# Editing a nanobody against an Fe-S cluster protector protein

The target was an Fe-S cluster protector protein from a Chloroflexota bacterium, possibly a single domain of it. The site lay mostly on helices, with nearby loop and strand residues, and mixed hydrophobic side chains with charged ones.

Target sequence: MGGGVRSEGPAVSVCSPAASDMSSIVCVRCGRIAEPMSEPPTGGPLGRQVQASVCPDCWAEWREVSGRVIAHYGLNMGNPDHRHQLRELMKEFLNLASGHQDQAGQ

Starting nanobody: QVQLQESGGGLVQAGGSLRLSCAVSGSSVRNINMDWYRQAPGKQRELVASLTTGGSTNYADSVKGRFTITRDNAKNTVYLQMNSLKPEDTAVYYCHAYITFRIGPSVKIDYWGQGTQVTVSS

Modelled complex:
């Protein structure tokens, strides 16, 4: 009967404050403690960086702002220079490091 | 989507006070610059008060000392306290929010509320 170590029970019911035991982040943009997005919101290393650092609310705000930037300035997402520009604006908006500090974790 | 909803307007006697509210959804007021504008009948819209993300305020000369802009991060709301109101303060008051970027071309993204009427009677 080696089951005695489970006196903690299911983590959810034993501690009742399940949210306090869940993985959370301090959003680099707004400073609030939040649960991270369940999936990287965009592709590649940048998407993983955003997932790890930015709360869902600030990401949702960027989605709205980016649509307005694209429409207002006539950006063409088929143009690599325009895509690069939008990524740099995203990093500034979300308070992520600019191109010298992309998520480079090996 | 960022949306701004003004409230608190109405009819008030000269010398009275009102507090306008601008409820913000789709963004955190701590991260955006907030202004109040007003437009009187037959006049151009004018800046009344501003509050930057860094907490700096600025006021039109015509309202300085009488109006105060504040931010409540918990309620995600910006206020305009208007004291010692005069008939010339009669206008539609608009909440305005904007985001600026430092990198690349000067880019400004802004949002407007629909306005709330303030009428100051003699």
């Amino acid at each position: 009967m080696g089951g005695g170590v489970r006196s903690e029970g299911p983590a959810v019911s034993v501690c009742s404050p399940a949210a306090s035991d869940m993985s959370s982040i301090v959003c680099v943009r707004c400073g609030r403690i939040a649960e991270p997005m369940s999936e990287p919101p965009t592709g590649g290393p940048l998407g993983r960086q955003v997932q790890a650092s930015v709360c869902p609310d600030c990401w949702a705000e960027w989605r709205e702002v980016s649509g307005r930037v694209i429409a207002h300035y006539g950006l063409n997402m088929g143009n690599p220079d325009h895509r690069h520009q939008l990524r740099e604006l995203m990093k500034e908006f979300l308070n992520l490091a600019s191109g010298h500090q992309d998520q480079a974790g090996q | 989507q960022v949306q701004l909803q003004e409230s608190g307007g109405g009819l008030v006697q000269a010398g009275g006070s009102l507090r306008l509210s601008c409820a913000v959804s789709g963004s955190s007021v701590r991260n955006i610059n907030m202004d109040w504008y007003r437009q009187a009948p037959g006049k151009q819209r004018e800046l009344v008060a501003s509050l930057t993300t860094g907490g700096s305020t600025n006021y039109a000369d015509s309202v300085k000392g009488r109006f105060t802009i504040t931010r409540d991060n918990a309620k995600n709301t910006v206020y305009l306290q208007m004291n010692s109101l005069k008939p010339e303060d009669t206008a539609v008051y608009y909440c305005h929010a904007y985001i600026t970027f430092r990198i690349g071309p000067s880019v400004k993204i802004d949002y407007w509320g629909q306005g709330t009427q303030v009428t100051v009677s003699s």

Every statement about binding here rests on a predicted score for the interface, and the structures too were computed rather than measured. Numbering runs sequentially along each chain, without an antibody scheme. Each design was made from the best one so far, the incumbent.

## CDR3 on the helices, with CDR1 alongside

The first design was R30L+F101W. In CDR1, R30 sat near the target's like-charged R32, while F101 in CDR3 nestled among target W62, V65, L89, E92 and F93. The pair was predicted to bind more weakly. No reliable pose emerged. Tryptophan may have been too bulky for that largely hydrophobic pocket, though R30L could also have contributed.

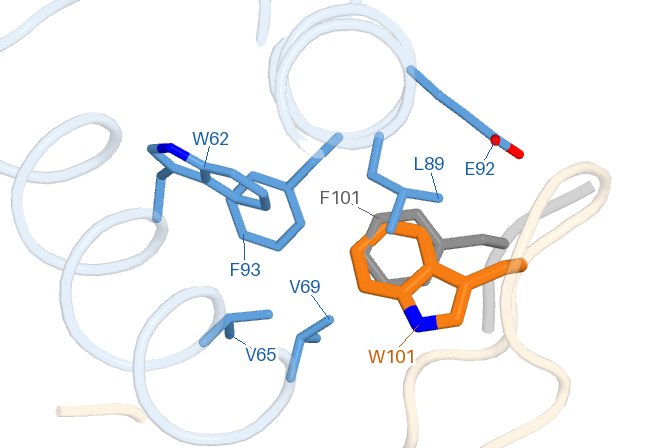
F101W among target W62, V65, L89 and F93, with the old side chain gray, the new one orange and target residues blue. These views use one predicted model apiece and draw its polar contacts as dashes; a bond that most other predictions lack is treated as absent in the text.

S28P+F101L changed the same phenylalanine and a serine that grazed target E61. This design was far inferior by the score and could not be placed with confidence. Leucine may have underfilled the pocket, or proline may have distorted CDR1.

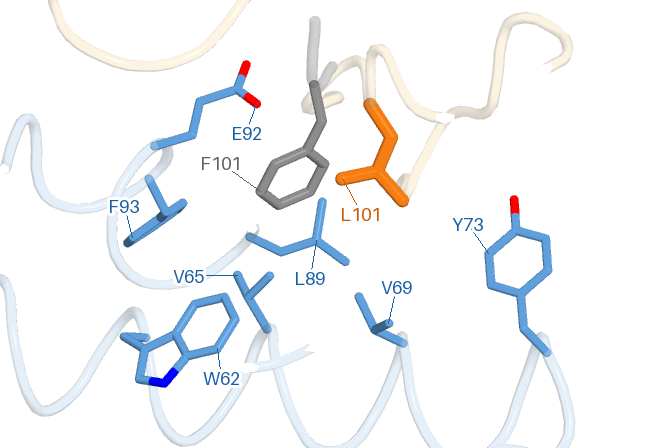
F101L laid onto the incumbent's pose, near target W62, V65, L89 and F93.

I32V+Y111D altered I32, which had no stable target contact, and Y111, which leaned on target R68. The edits were expected to hurt. The pose became uncertain, leaving no evidence that aspartate could replace the ring's packing with a salt bridge.

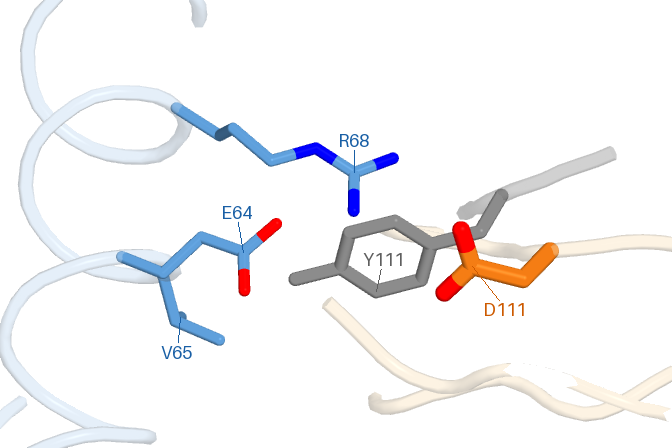
Y111D beside target E64, V65 and R68.

F101Q, alone, put an amide in place of the ring lying between target W62, L89 and F93. Predicted binding was much weaker. No dependable pose remained, plausibly because burying a polar group among hydrophobic residues is costly.

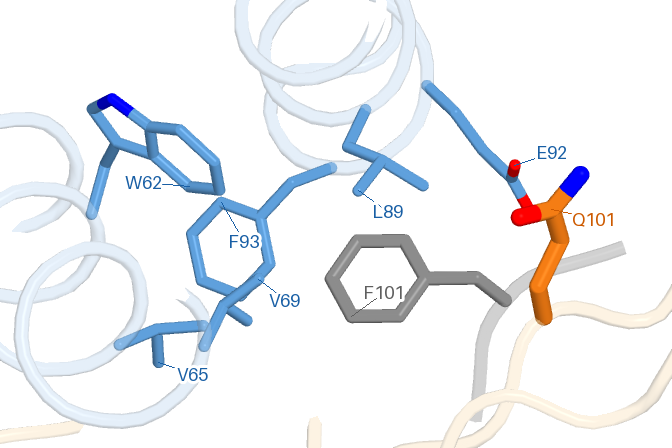
F101Q laid onto the incumbent's pose, among target W62, V65, L89 and F93.

R102K+I103Y edited two residues whose backbones hydrogen-bonded to target E92, against which I103 also rested. The design was superior by the score and became the incumbent. Both backbone bonds survived, and Y103 lay against target Q85, E88 and L89. The ring's broader coverage of the helix was a likely reason, although neither edit was tested alone.

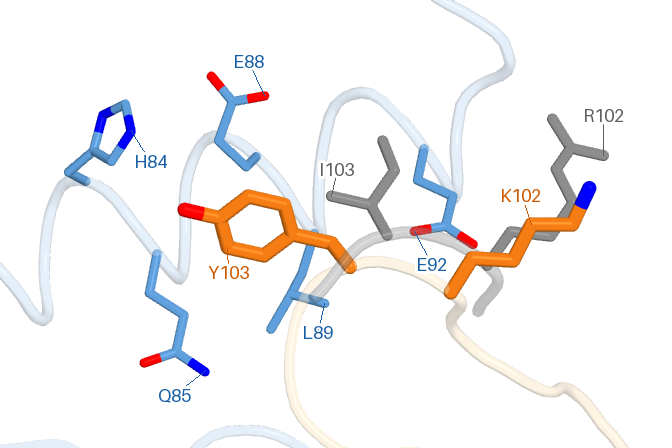
R102K+I103Y beside target Q85, E88, L89 and E92.

Next came V107I+Y111L. V107 contacted target H72 and Y73, while Y111 rested on target R68 and hydrogen-bonded to E64. Together the edits were expected to hurt badly. With no trustworthy pose, crowding by isoleucine and loss of the tyrosine's contacts both remained possible causes.

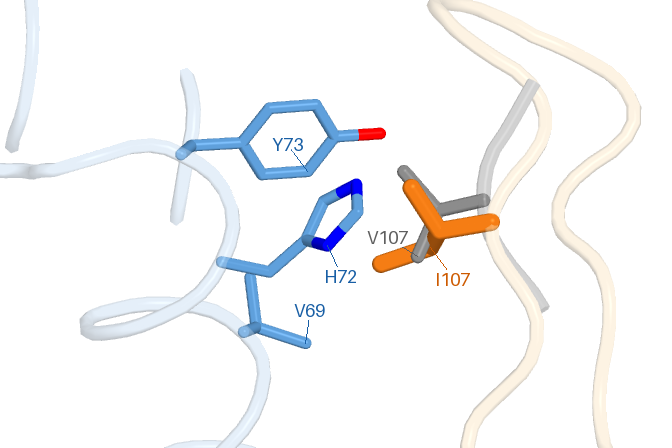
V107I near target V69, H72 and Y73.

F101M offered a flexible hydrophobic chain where the ring met target W62, V65, V69, L89, E92 and F93. It was predicted to bind far more weakly. The model found no convincing placement, suggesting that the pocket needed shape as well as hydrophobicity.

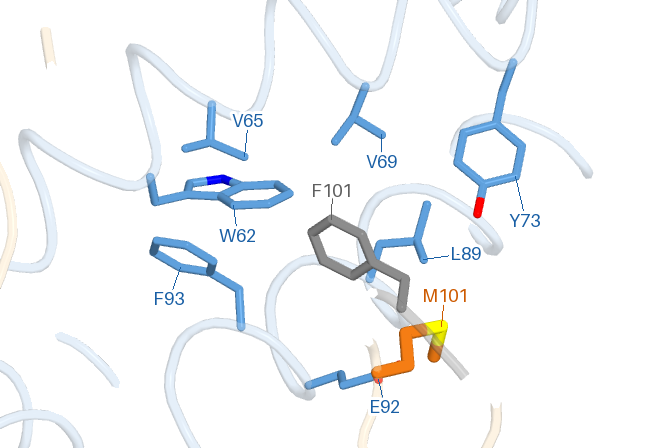
F101M laid onto the incumbent's pose, among target W62, V69, L89 and F93.

V107T swapped a methyl for a hydroxyl on the valine touching target H72 and Y73. The result was inferior by the score. Threonine kept both contacts and added a hydrogen bond to H72, but F101 lost target W62 and Y103 lost target Q85. The new bond apparently did not repay looser packing elsewhere.

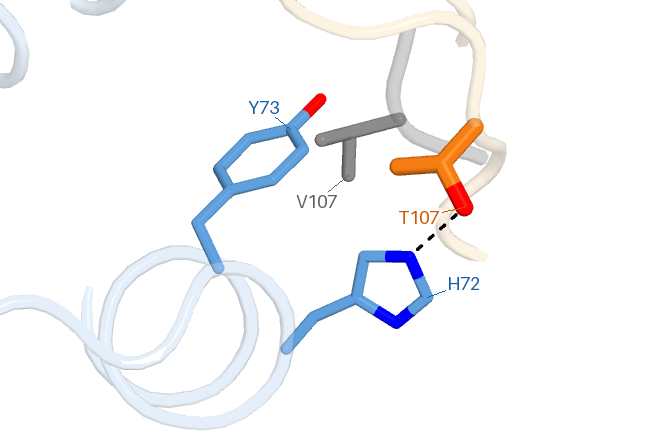
V107T beside target H72 and Y73, with the old binder laid onto the new pose.

F101R replaced the ring amid target W62, L89 and F93 with a charged side chain. By the score, it was far inferior. No credible pose formed, and the cost of burying a charge probably outweighed any attraction to target E92.

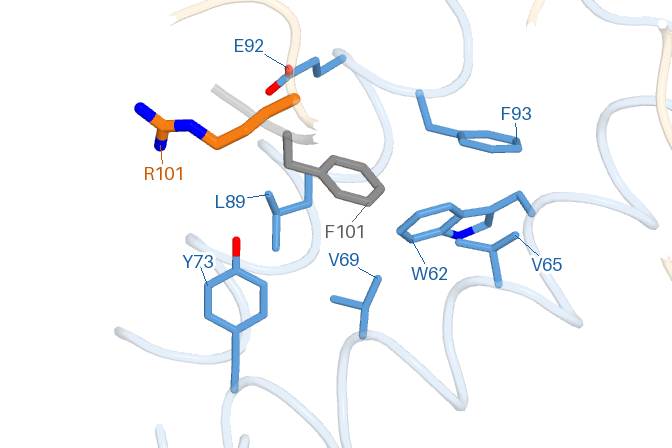
F101R laid onto the incumbent's pose, near target W62, L89, E92 and F93.

## Around the CDR3 pocket

G104L added a side chain where glycine had made no lasting target contact. The edit was expected to help and was carried forward. Leucine only brushed target Q85 and L89, while V107 gained contact with target V69. Restraining a flexible loop may have mattered more than leucine's own contacts.

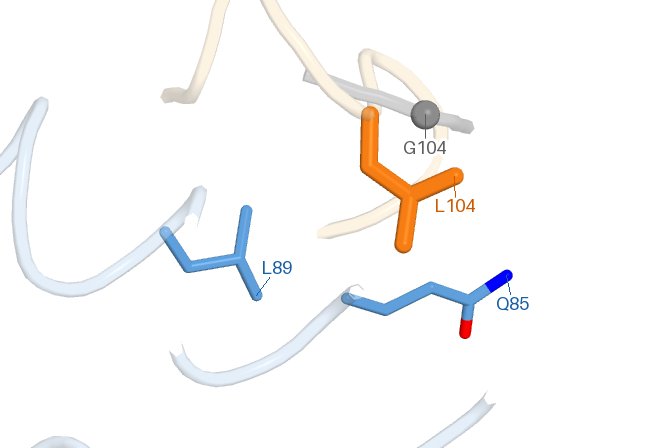
G104L near target Q85 and L89.

I99G removed the side chain resting on target F93. Much weaker binding was predicted. The pose was no longer well defined, perhaps because glycine both left a cavity and loosened CDR3.

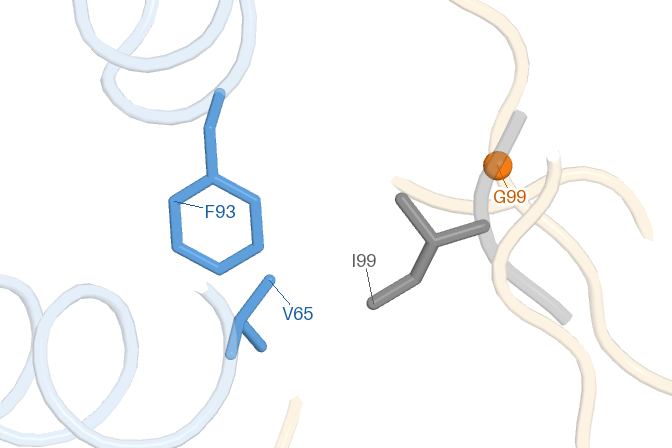
I99G beside target V65 and F93.

S106Q+V107N replaced a serine that skimmed target Y73 and a valine set against target V69 and Y73. This combination was expected to hurt greatly. Q106 held no consistent contact. N107 met target H72 and Y73, with a backbone hydrogen bond to Y73, but left V69, and Y103 lost target Q85. As with threonine, polarity at binder position 107 may have unsettled the packing, though S106Q could have shared the blame.

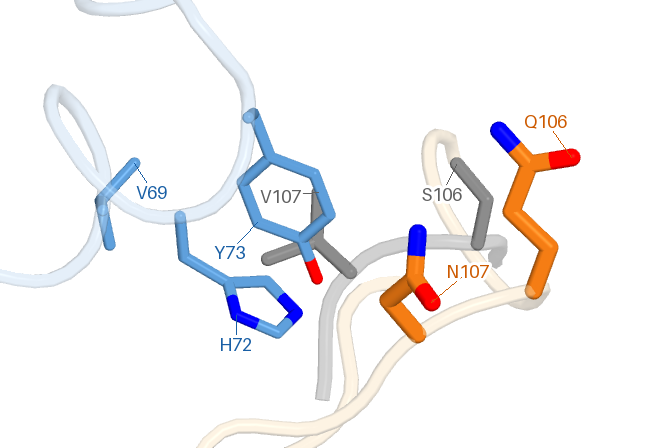
S106Q+V107N near target V69, H72 and Y73.

## CDR1 and the flanks of CDR3

G26F put a ring on a CDR1 glycine that lightly touched target E61. The design was predicted to bind more tightly and took over as incumbent. F26 also only grazed E61, so the contacts did not explain the gain.

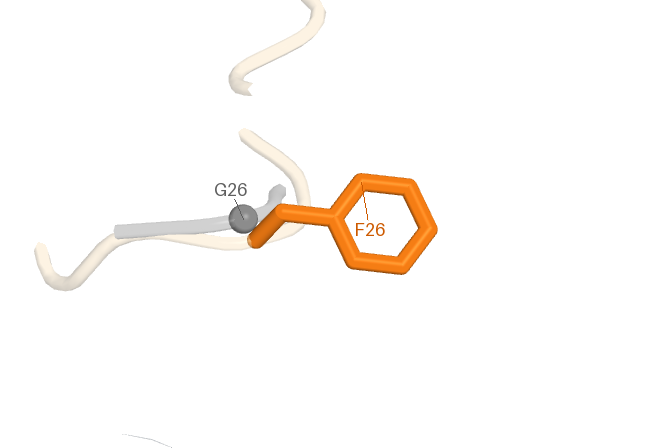
G26F, with no target residue close enough to be drawn.

F101H+Y103E changed the ring contacting target W62, L89, E92 and F93, plus the tyrosine along target Q85, E88 and L89. It proved far inferior by the score, and its placement was unreliable. Histidine may have been too polar for the pocket, and glutamate may have been repelled by target E88 and E92.

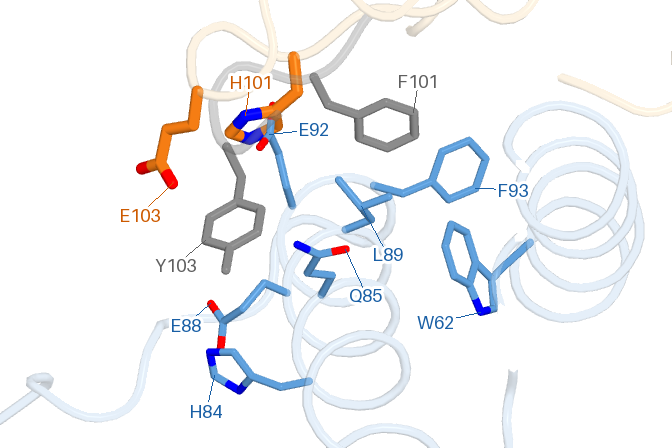
F101H+Y103E laid onto the incumbent's pose, near target W62, E88, L89, E92 and F93.

Y103G+Y111Q removed two tyrosines, the first lying on target Q85, E88 and L89, the second on target E64 and R68. Predicted binding weakened. G103 kept the backbone bond to target E92, while Q111 scarcely reached R68. Binder L104 settled onto Q85 and L89, which may have partly offset the missing rings.

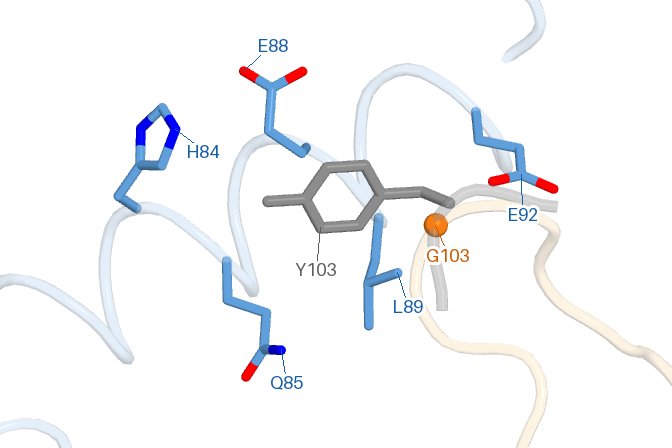
Y103G beside target Q85, E88, L89 and E92.

L104F+I109L enlarged the leucine brushing target Q85 and L89 and reshaped the isoleucine on target R68 and V69. The pair was expected to hurt considerably. Yet F104 pressed against Q85 and L89, L109 added target V65, and Y111 gained a hydrogen bond to R68. V107 did lose target V69, but the contacts hardly accounted for so large a drop.

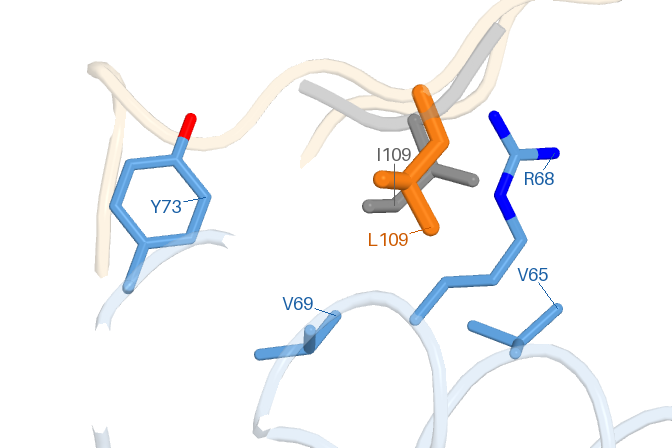
I109L among target V65, R68, V69 and Y73.

S27V+V29F changed a serine hydrogen-bonded to target E61 and a valine without a regular target partner. The design was superior by the score, and both edits were kept. V27 tucked against target C30, D57, C58 and E61, with backbone hydrogen bonds to target R32 and E61. F26 now rested on E61, and S28 met target C30 and made a backbone bond to target R29. In exchange, binder Q1 left target E64, and binder N31 gave up its packing against R29 and its bond to that residue's backbone. CDR1 seemed to have reseated around V27, although F29, still without a stable contact, may have shaped the loop.

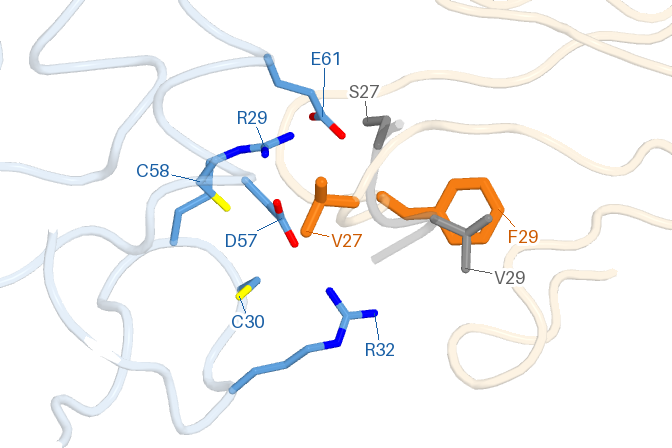
S27V+V29F near target R29, C30, R32, D57, C58 and E61.

## The whole interface

The best design carried G26F+S27V+V29F+R102K+I103Y+G104L and was predicted to bind far more tightly than the start, with a confidently modelled interface.

Final sequence: QVQLQESGGGLVQAGGSLRLSCAVSFVSFRNINMDWYRQAPGKQRELVASLTTGGSTNYADSVKGRFTITRDNAKNTVYLQMNSLKPEDTAVYYCHAYITFKYLPSVKIDYWGQGTQVTVSS

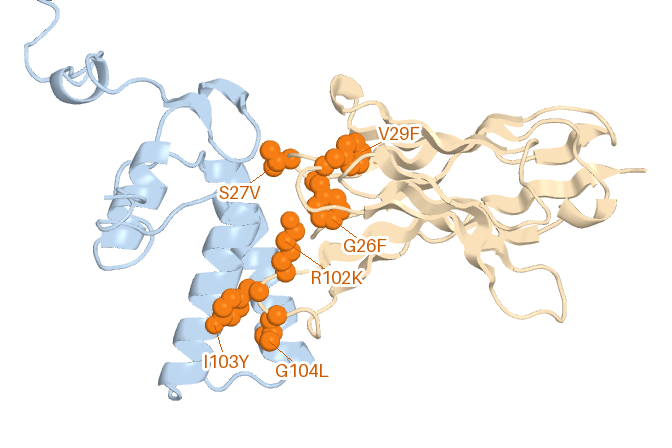
The final complex, with the target pale blue, the binder pale orange and side chains that differ from the start as orange spheres.

The predictions favored phenylalanine at binder position 101, against target W62, L89 and E92. Glutamine, methionine and arginine were each far inferior there, and tryptophan, leucine and histidine lost ground in paired edits. Around it, the models preferred aliphatic side chains: I99 on target V65 and F93, V107 on target V69 and Y73, and I109 on target R68 and V69. Tyrosines suited the more polar flanks, with Y103 along target Q85, E88 and L89, and Y111 at target E64 and R68. Backbone hydrogen bonds tied CDR3 to target E92, Y73 and R68.

The predictions also favored hydrophobic residues over glycine at binder positions 26 and 104, and V27, introduced with F29, beside target C30 and C58. They argued against stripping the side chain from I99, making position 107 polar, or giving up the flanking tyrosines. Even conservative hydrophobic swaps in CDR3 appeared in far inferior designs, so an added contact was no guarantee of tighter predicted binding.